The target is an archaeal blue (type 1) copper domain-containing protein, or possibly one domain of it.

Target sequence: MLLLASTMIGCIGGDDDTSSETTDDDGETPQSNNVDITGFAFSPETLTISVGDTVTWTNKESATHTATADDGEFDSGNLGNGDTFSHTFTTAGTYTYYCKIHPSMTATIIVE

Starting nanobody, numbered sequentially along the chain: EVQLVESGGGLVQAGGSLRLSCVASGITISGRILAWYRQPPGNERDWVATISSEGIYYADSVKGRFTVSRDNAKNTLYLQMNSLEPEDTATYYCWDNDYDIWGQGTLVTVSS

Backbone model:
């Protein structure tokens, strides 16, 4: 009897990872189009992306922050601890931004 | 209606002191993110200081000379300005982060 029900342990939540995943990239993107807000700073301070890419900001600290473009292209509003904001850049250019609450916090998105 | 009204500006000699007030109505200032900005004649509005539940933050140009405080009973934000310099000449505004509203401003003129 081979109830290797183990295999049918239907918690196969997943035949493992079998949704076939097709990935052939170098496997990692150093920045992954993410900006972390921590230490009263945007990290990375300068992020270069391609037209059509989406950037996601995540506030990793308890102080409230914003990601607010100098020229009005985007504004996250208040981001509490753990909050995120995403913006898709459809036009090439250089986008400077800052925190409205702590304006000495500045950073740049370069869209190519 | 939410309003912020600044007062206390005037003419003062270099090295002197002034205290500005920002009286709020329609909101309770306790625990809110509030800021002082200033606009020198013919220039853009510059950040001066922010008060929040996390702390009080100052622009480098005013650290050690300016102090922000709030009096919750009077619903009033203060800016104590000491050791004033001619470069501090500006219209001073208070700002509420949540409503993104400004007062009308109060003019400070520092003469040498």
């Amino acid at each position: 009897m081979l109830l290797l029900a183990s295999t049918m342990i239907g918690c196969i939540g997943g035949d493992d990872d079998t949704s076939s995943e097709t990935t052939d990239d170098d496997g990692e993107t150093p920045q992954s189009n993410n900006v972390d807000i921590t230490g009263f700073a945007f990290s990375p301070e300068t992020l270069t992306i391609s037209v059509g890419d989406t950037v996601t900001w995540t506030n990793k600290e308890s102080a409230t922050h914003t990601a607010t473009a100098d020229d009005g292209e985007f504004d996250s509003g208040n981001l509490g601890n753990g909050d995120t904001f995403s913006h898709t850049f459809t036009t090439a250019g250089t986008y400077t931004y800052y925190c409205k609450i702590h304006p000495s916090m500045t950073a740049t998105i370069i869209v190519e | 209606e939410v309003q912020l009204v600044e007062s206390g500006g005037g003419l003062v000699q270099a090295g002197g002191s002034l205290r500005l007030s920002c009286v709020a109505s329609g909101i309770t200032i306790s625990g809110r993110i509030l800021a002082w900005y200033r606009q020198p004649p013919g220039n853009e509005r510059d950040w001066v200081a922010t008060i929040s539940s996390e702390g009080i933050y100052y622009a480098d140009s005013v650290k050690g000379r300016f102090t922000v405080s709030r009096d919750n009973a009077k619903n009033t934000l203060y800016l104590q300005m000491n050791s004033l310099e001619p470069e501090d000449t500006a219209t001073y505004y208070c700002w509420d982060n949540d409503y993104d509203i400004w007062g009308q401003g109060t003019l400070v003129t520092v003469s040498s």

All structures and outcomes here are computed by prediction, and none is measured.

## Variant 1: T50E

The binder's Thr50, in CDR2, packs against the target's Ile101 and hydrogen-bonds to its backbone. Should T50E be adopted, the target is predicted to be held far more tightly, so this variant becomes the incumbent, the best design so far.

Glu50 instead packs against and hydrogen-bonds to the target's His102; its longer reach and carboxylate plausibly suit the imidazole. The interface also shifts. The binder's Tyr37 now bonds to the Ile101 backbone, and its Trp47 trades the target's Pro103 for Phe40 and His102. Packing of binder Ile33 on Ile101, and of binder Glu54 on target Ala63, is lost.

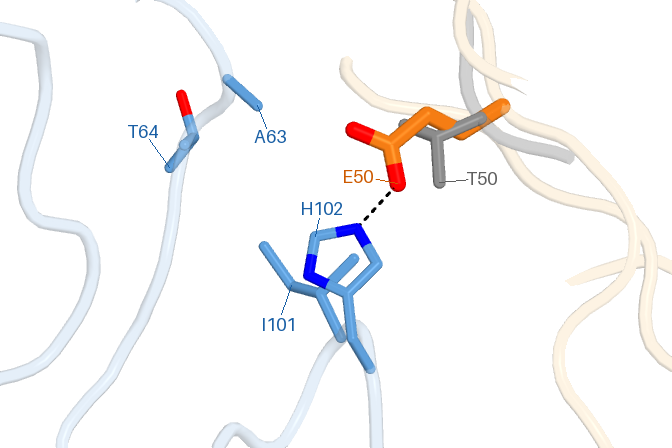
T50E near target Ala63, Thr64, Ile101 and His102, with the old binder laid onto the new pose, the old side chain gray, the new orange and target residues blue. In every panel, a dashed line is a polar contact in that particular model; the discussion ignores those that don't recur across predictions.

## Variant 2: I33Y

The binder's Ile33, in CDR1, rests against the target's Thr64. For this binder, I33Y is predicted to hinder binding severely.

Tyr33 reaches both Thr64 and Ile101 of the target, but the binder's Tyr57 loses its hydrogen bond to target Ser62. The bulky ring may disturb the neighboring fit.

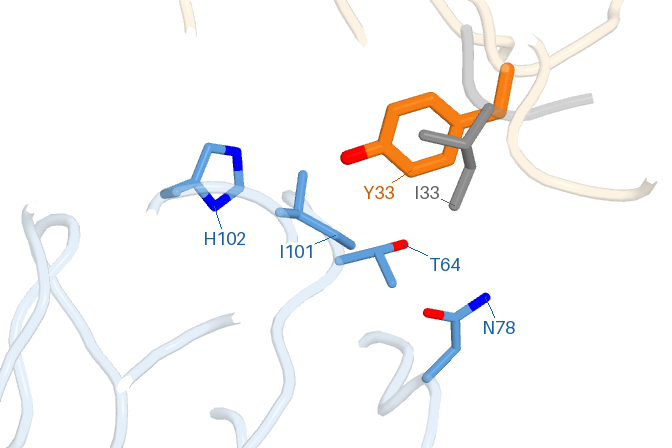
I33Y beside target Thr64, Asn78, Ile101 and His102.

## Variant 3: Y57V

The binder's Tyr57, in CDR2, packs against the target's Phe40 and Ala63, and hydrogen-bonds to Ser62 and the Ala63 backbone. The Y57V mutant is expected to bind far less avidly than the incumbent.

No reliable pose emerges. Valine lacks both the ring and the hydroxyl, so it probably cannot replace either kind of contact.

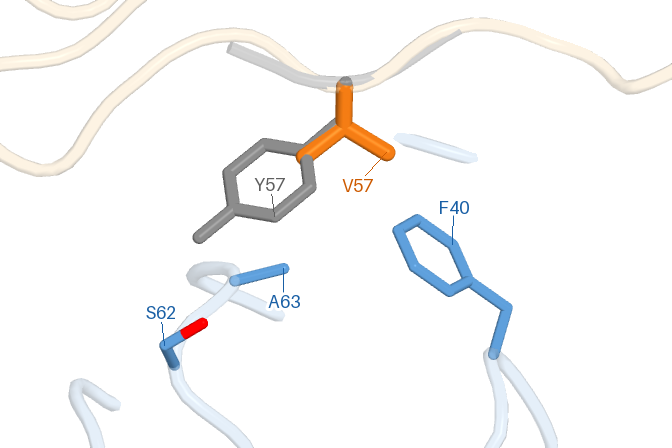
Y57V laid onto the earlier pose, near target Phe40, Ser62 and Ala63.

## Variant 4: E50D and Y57L

These changes shorten the binder's Glu50, partner of target His102, and replace its Tyr57, which meets target Phe40, Ser62 and Ala63. Carrying both, the binder forms a predicted interaction much weaker than the incumbent's.

The pose is uncertain. Aspartate may fall short of His102, and leucine has no hydroxyl, but the two effects cannot be separated.

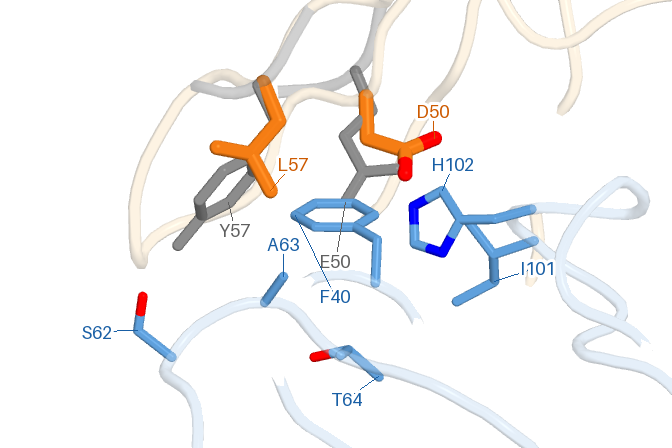
E50D and Y57L laid onto the earlier pose, near target Phe40, Ser62, Ala63, Thr64, Ile101 and His102.

## Variant 5: E50H

Histidine replaces the binder's Glu50, which packs and hydrogen-bonds with target His102. The E50H variant is predicted to bind far less avidly than the incumbent.

His50 keeps both interactions and adds packing on target Ile101, so the contacts alone do not explain the loss. Glutamate's charge or flexible shape may matter more than simply having a hydrogen bond.

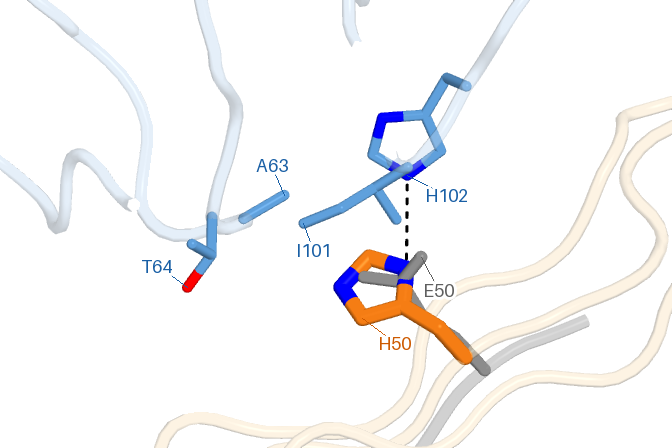
E50H beside target Ala63, Thr64, Ile101 and His102.

## Variant 6: D98L

The binder's Asp98, in CDR3, only grazes the target's Asn78. Should D98L be adopted, the target is expected to be held about equally tightly, and the incumbent stays.

Leu98 makes no lasting contact. The original touch probably contributes little.

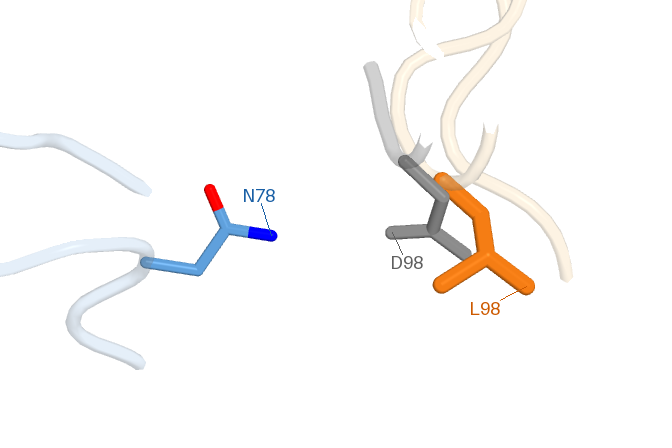
D98L near target Asn78.

## Variant 7: E54S and Y99R

The binder's Glu54, in CDR2, brushes target Ser62, while its Tyr99, in CDR3, has no consistent partner. For this binder, the pair of changes is predicted to help binding, and both pass into the new incumbent.

Ser54 hydrogen-bonds to the Ser62 backbone, whereas Arg99 finds no stable contact. A small side chain may fit better at 54, and a less negative binder may suit this acidic target, but neither change can be credited alone.

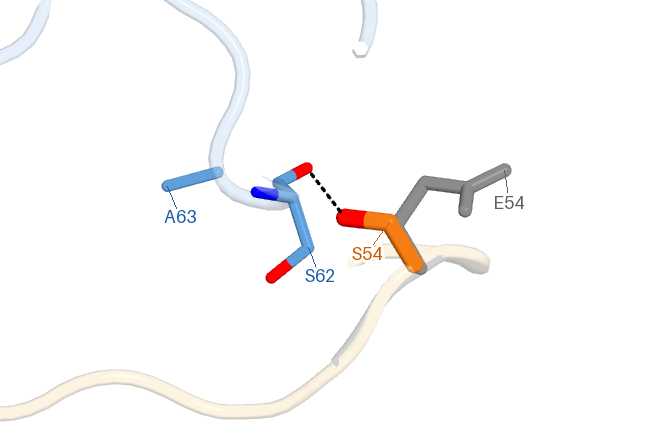
E54S beside target Ser62 and Ala63.

## Variant 8: I33V

This change trims a methyl group from the binder's Ile33, which lies against target Thr64. The I33V mutant should, by prediction, bind much less avidly than the incumbent.

Its placement on the target is unresolved. Since larger tyrosine also fares badly, the position seems to need a close match in size and shape.

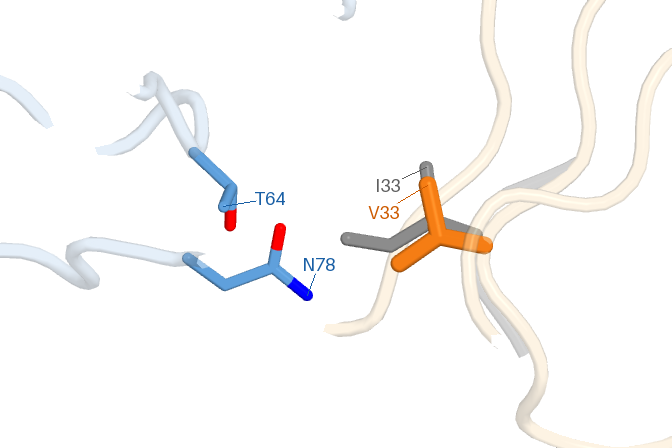
I33V laid onto the earlier pose, near target Thr64 and Asn78.

## Variant 9: E50F

An aromatic ring replaces the binder's Glu50 opposite target His102. Carrying E50F, the binder forms a modelled interaction far weaker than the incumbent's.

No dependable pose results. Phenylalanine adds bulk while removing the charge and hydrogen-bonding group that probably suit His102.

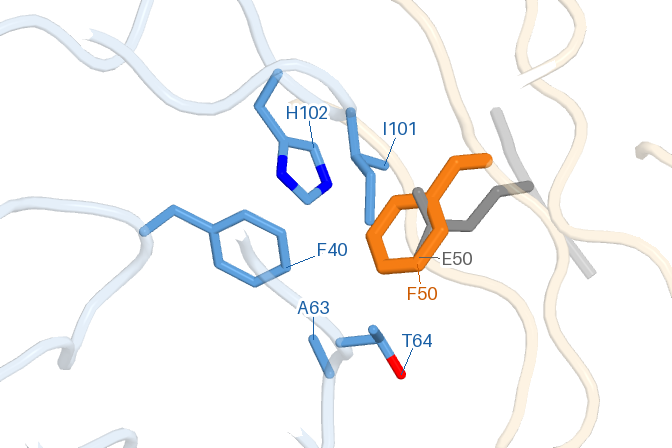
E50F near target Phe40, Ala63, Thr64, Ile101 and His102.

## Variant 10: E50T

The binder's Glu50, bonded to target His102, reverts to the starting threonine. The E50T variant is expected to bind far less avidly than the incumbent.

The pose becomes uncertain. Threonine is polar but short and uncharged, and the result suggests that Ser54 and Arg99 cannot compensate for losing glutamate.

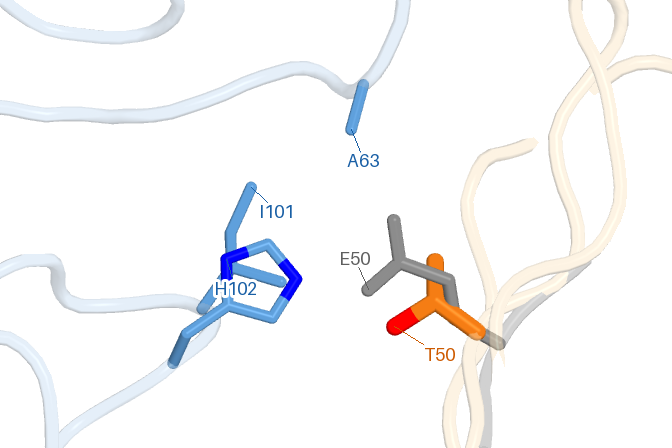
E50T laid onto the earlier pose, near target Ala63, Ile101 and His102.

## Variant 11: Y57R

Arginine replaces the binder's Tyr57, which spans target Phe40, Ser62 and Ala63. Should Y57R be adopted, the predicted hold on the target will be much weaker.

The variant has no well-defined pose. Arginine offers length and hydrogen-bond donors, but its flexible, charged side chain is probably a poor substitute for a rigid ring against Phe40.

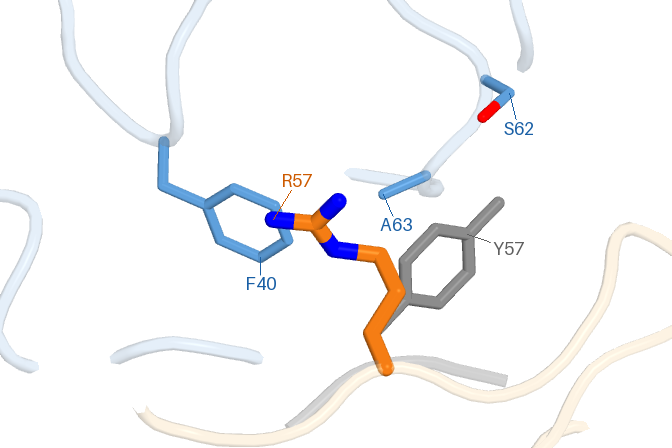
Y57R laid onto the earlier pose, near target Phe40, Ser62 and Ala63.

## Variant 12: W95F

The binder's Trp95, in CDR3, packs against the target's Ile101. For this binder, W95F is computed to hinder binding greatly.

No trustworthy pose is found. Aromatic character alone appears insufficient: the larger indole may be needed to cover Ile101 or to support the binder's own loop.

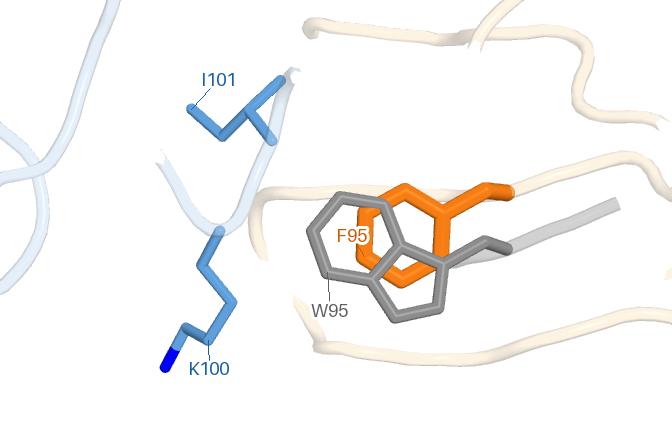
W95F near target Lys100 and Ile101.

## Variant 13: Y57D and D100G

The binder's Tyr57 contacts target Phe40, Ser62 and Ala63, while its Asp100, in CDR3, has no regular target contact. The double mutant is predicted to bind far less avidly than the incumbent.

The binding arrangement is unclear. Losing the tyrosine ring could suffice, judging by the other changes at 57, but glycine may also loosen CDR3.

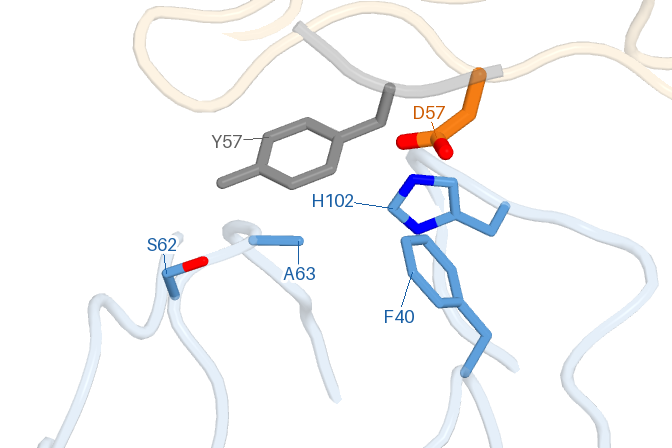
Y57D near target Phe40, Ser62, Ala63 and His102.

## Variant 14: Y57K

Lysine takes the place of the binder's Tyr57 beside target Phe40, Ser62 and Ala63. Carrying Y57K, the binder is expected to interact much more weakly than the incumbent does.

Again the pose is unsettled. Lysine has a hydrocarbon stem and a polar tip, but probably lacks the flat surface and fixed geometry that let tyrosine pack and hydrogen-bond at once.

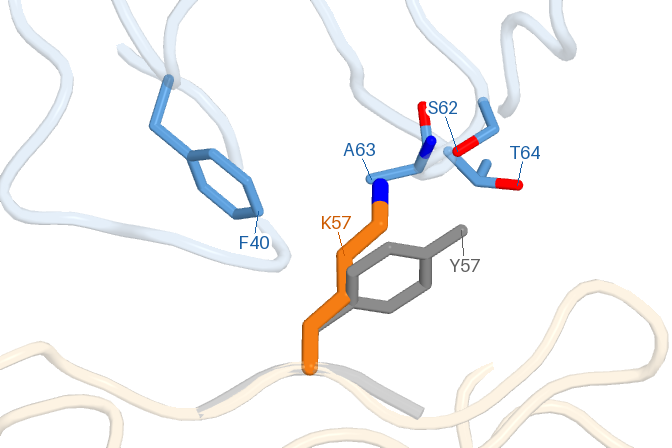
Y57K laid onto the earlier pose, near target Phe40, Ser62, Ala63 and Thr64.

## Variant 15: S52E

The binder's Ser52, in CDR2, makes no sustained contact with the target. The S52E variant is predicted to bind more avidly than the incumbent, and replaces it.

Glu52 packs against target Ala63 and Thr64 and hydrogen-bonds to both the backbone and side chain of Thr64. The binder's Ser54 also gains packing on target Ser62. Glutamate apparently bridges a gap that serine cannot, placing its carboxylate beside suitable donors.

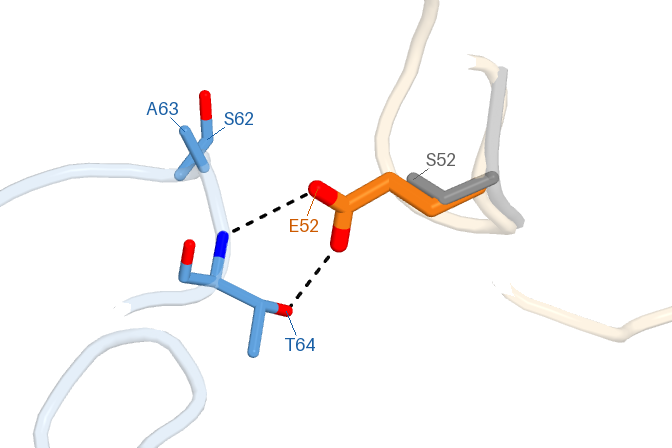
S52E beside target Ser62, Ala63 and Thr64.

## Variant 16: S54A

The binder's Ser54 packs against target Ser62 and hydrogen-bonds to its backbone. Should S54A be adopted, the target is predicted to be held about as tightly, so the incumbent keeps serine.

Ala54 barely reaches Ser62. The hydrogen bond thus seems dispensable, at least with Glu52 present.

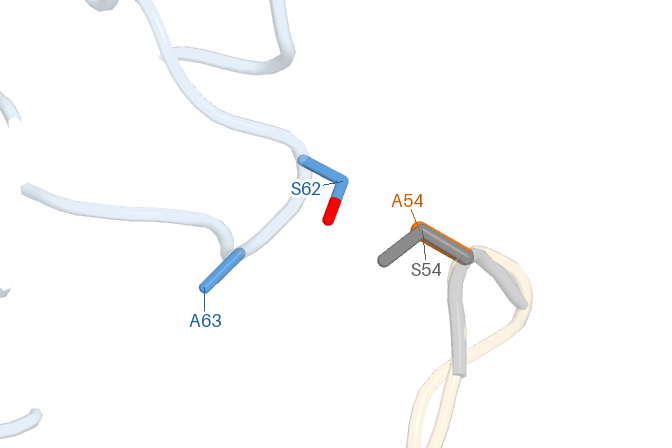
S54A beside target Ser62 and Ala63.

## What the target wants

The best design is variant 15, carrying T50E, S52E, E54S and Y99R. It has a confidently modelled interface and is predicted to bind far better than the starting nanobody.

Final sequence: EVQLVESGGGLVQAGGSLRLSCVASGITISGRILAWYRQPPGNERDWVAEIESSGIYYADSVKGRFTVSRDNAKNTLYLQMNSLEPEDTATYYCWDNDRDIWGQGTLVTVSS

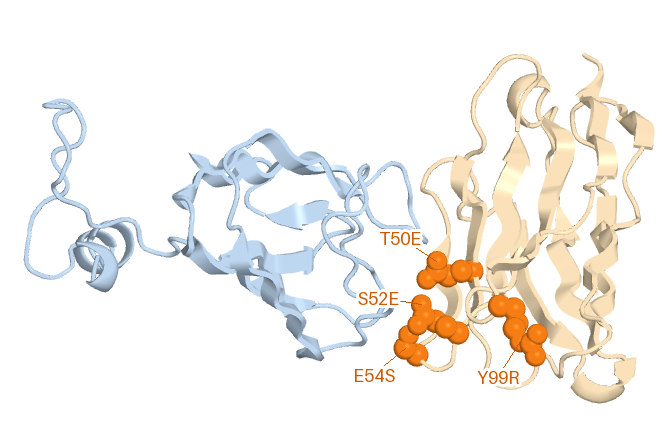
The final complex, with the target pale blue, the binder pale orange and side chains that differ from the start as orange spheres.

The predictions favor a binder that engages the target's loops with glutamate at 50 for His102, glutamate at 52 for Thr64, and tyrosine at 57 for Phe40, Ser62 and Ala63. They also favor isoleucine at 33 against target Thr64 and tryptophan at 95 against target Ile101. The binder's Tyr37, Trp47 and Asn97 contact the target's Ile101 backbone, Phe40 and His102, and Asn78, respectively, though their importance is untested.

Binder position 54 accepts serine or alanine, and 98 accepts aspartate or leucine; the contribution of Arg99 remains unknown. The changes to avoid, on these predictions, are short or ring-bearing replacements at 50, nonaromatic residues at 57, a smaller ring at 95, and resizing at 33. Extra contacts do not by themselves improve predicted binding, and even a conservative change can weaken it sharply.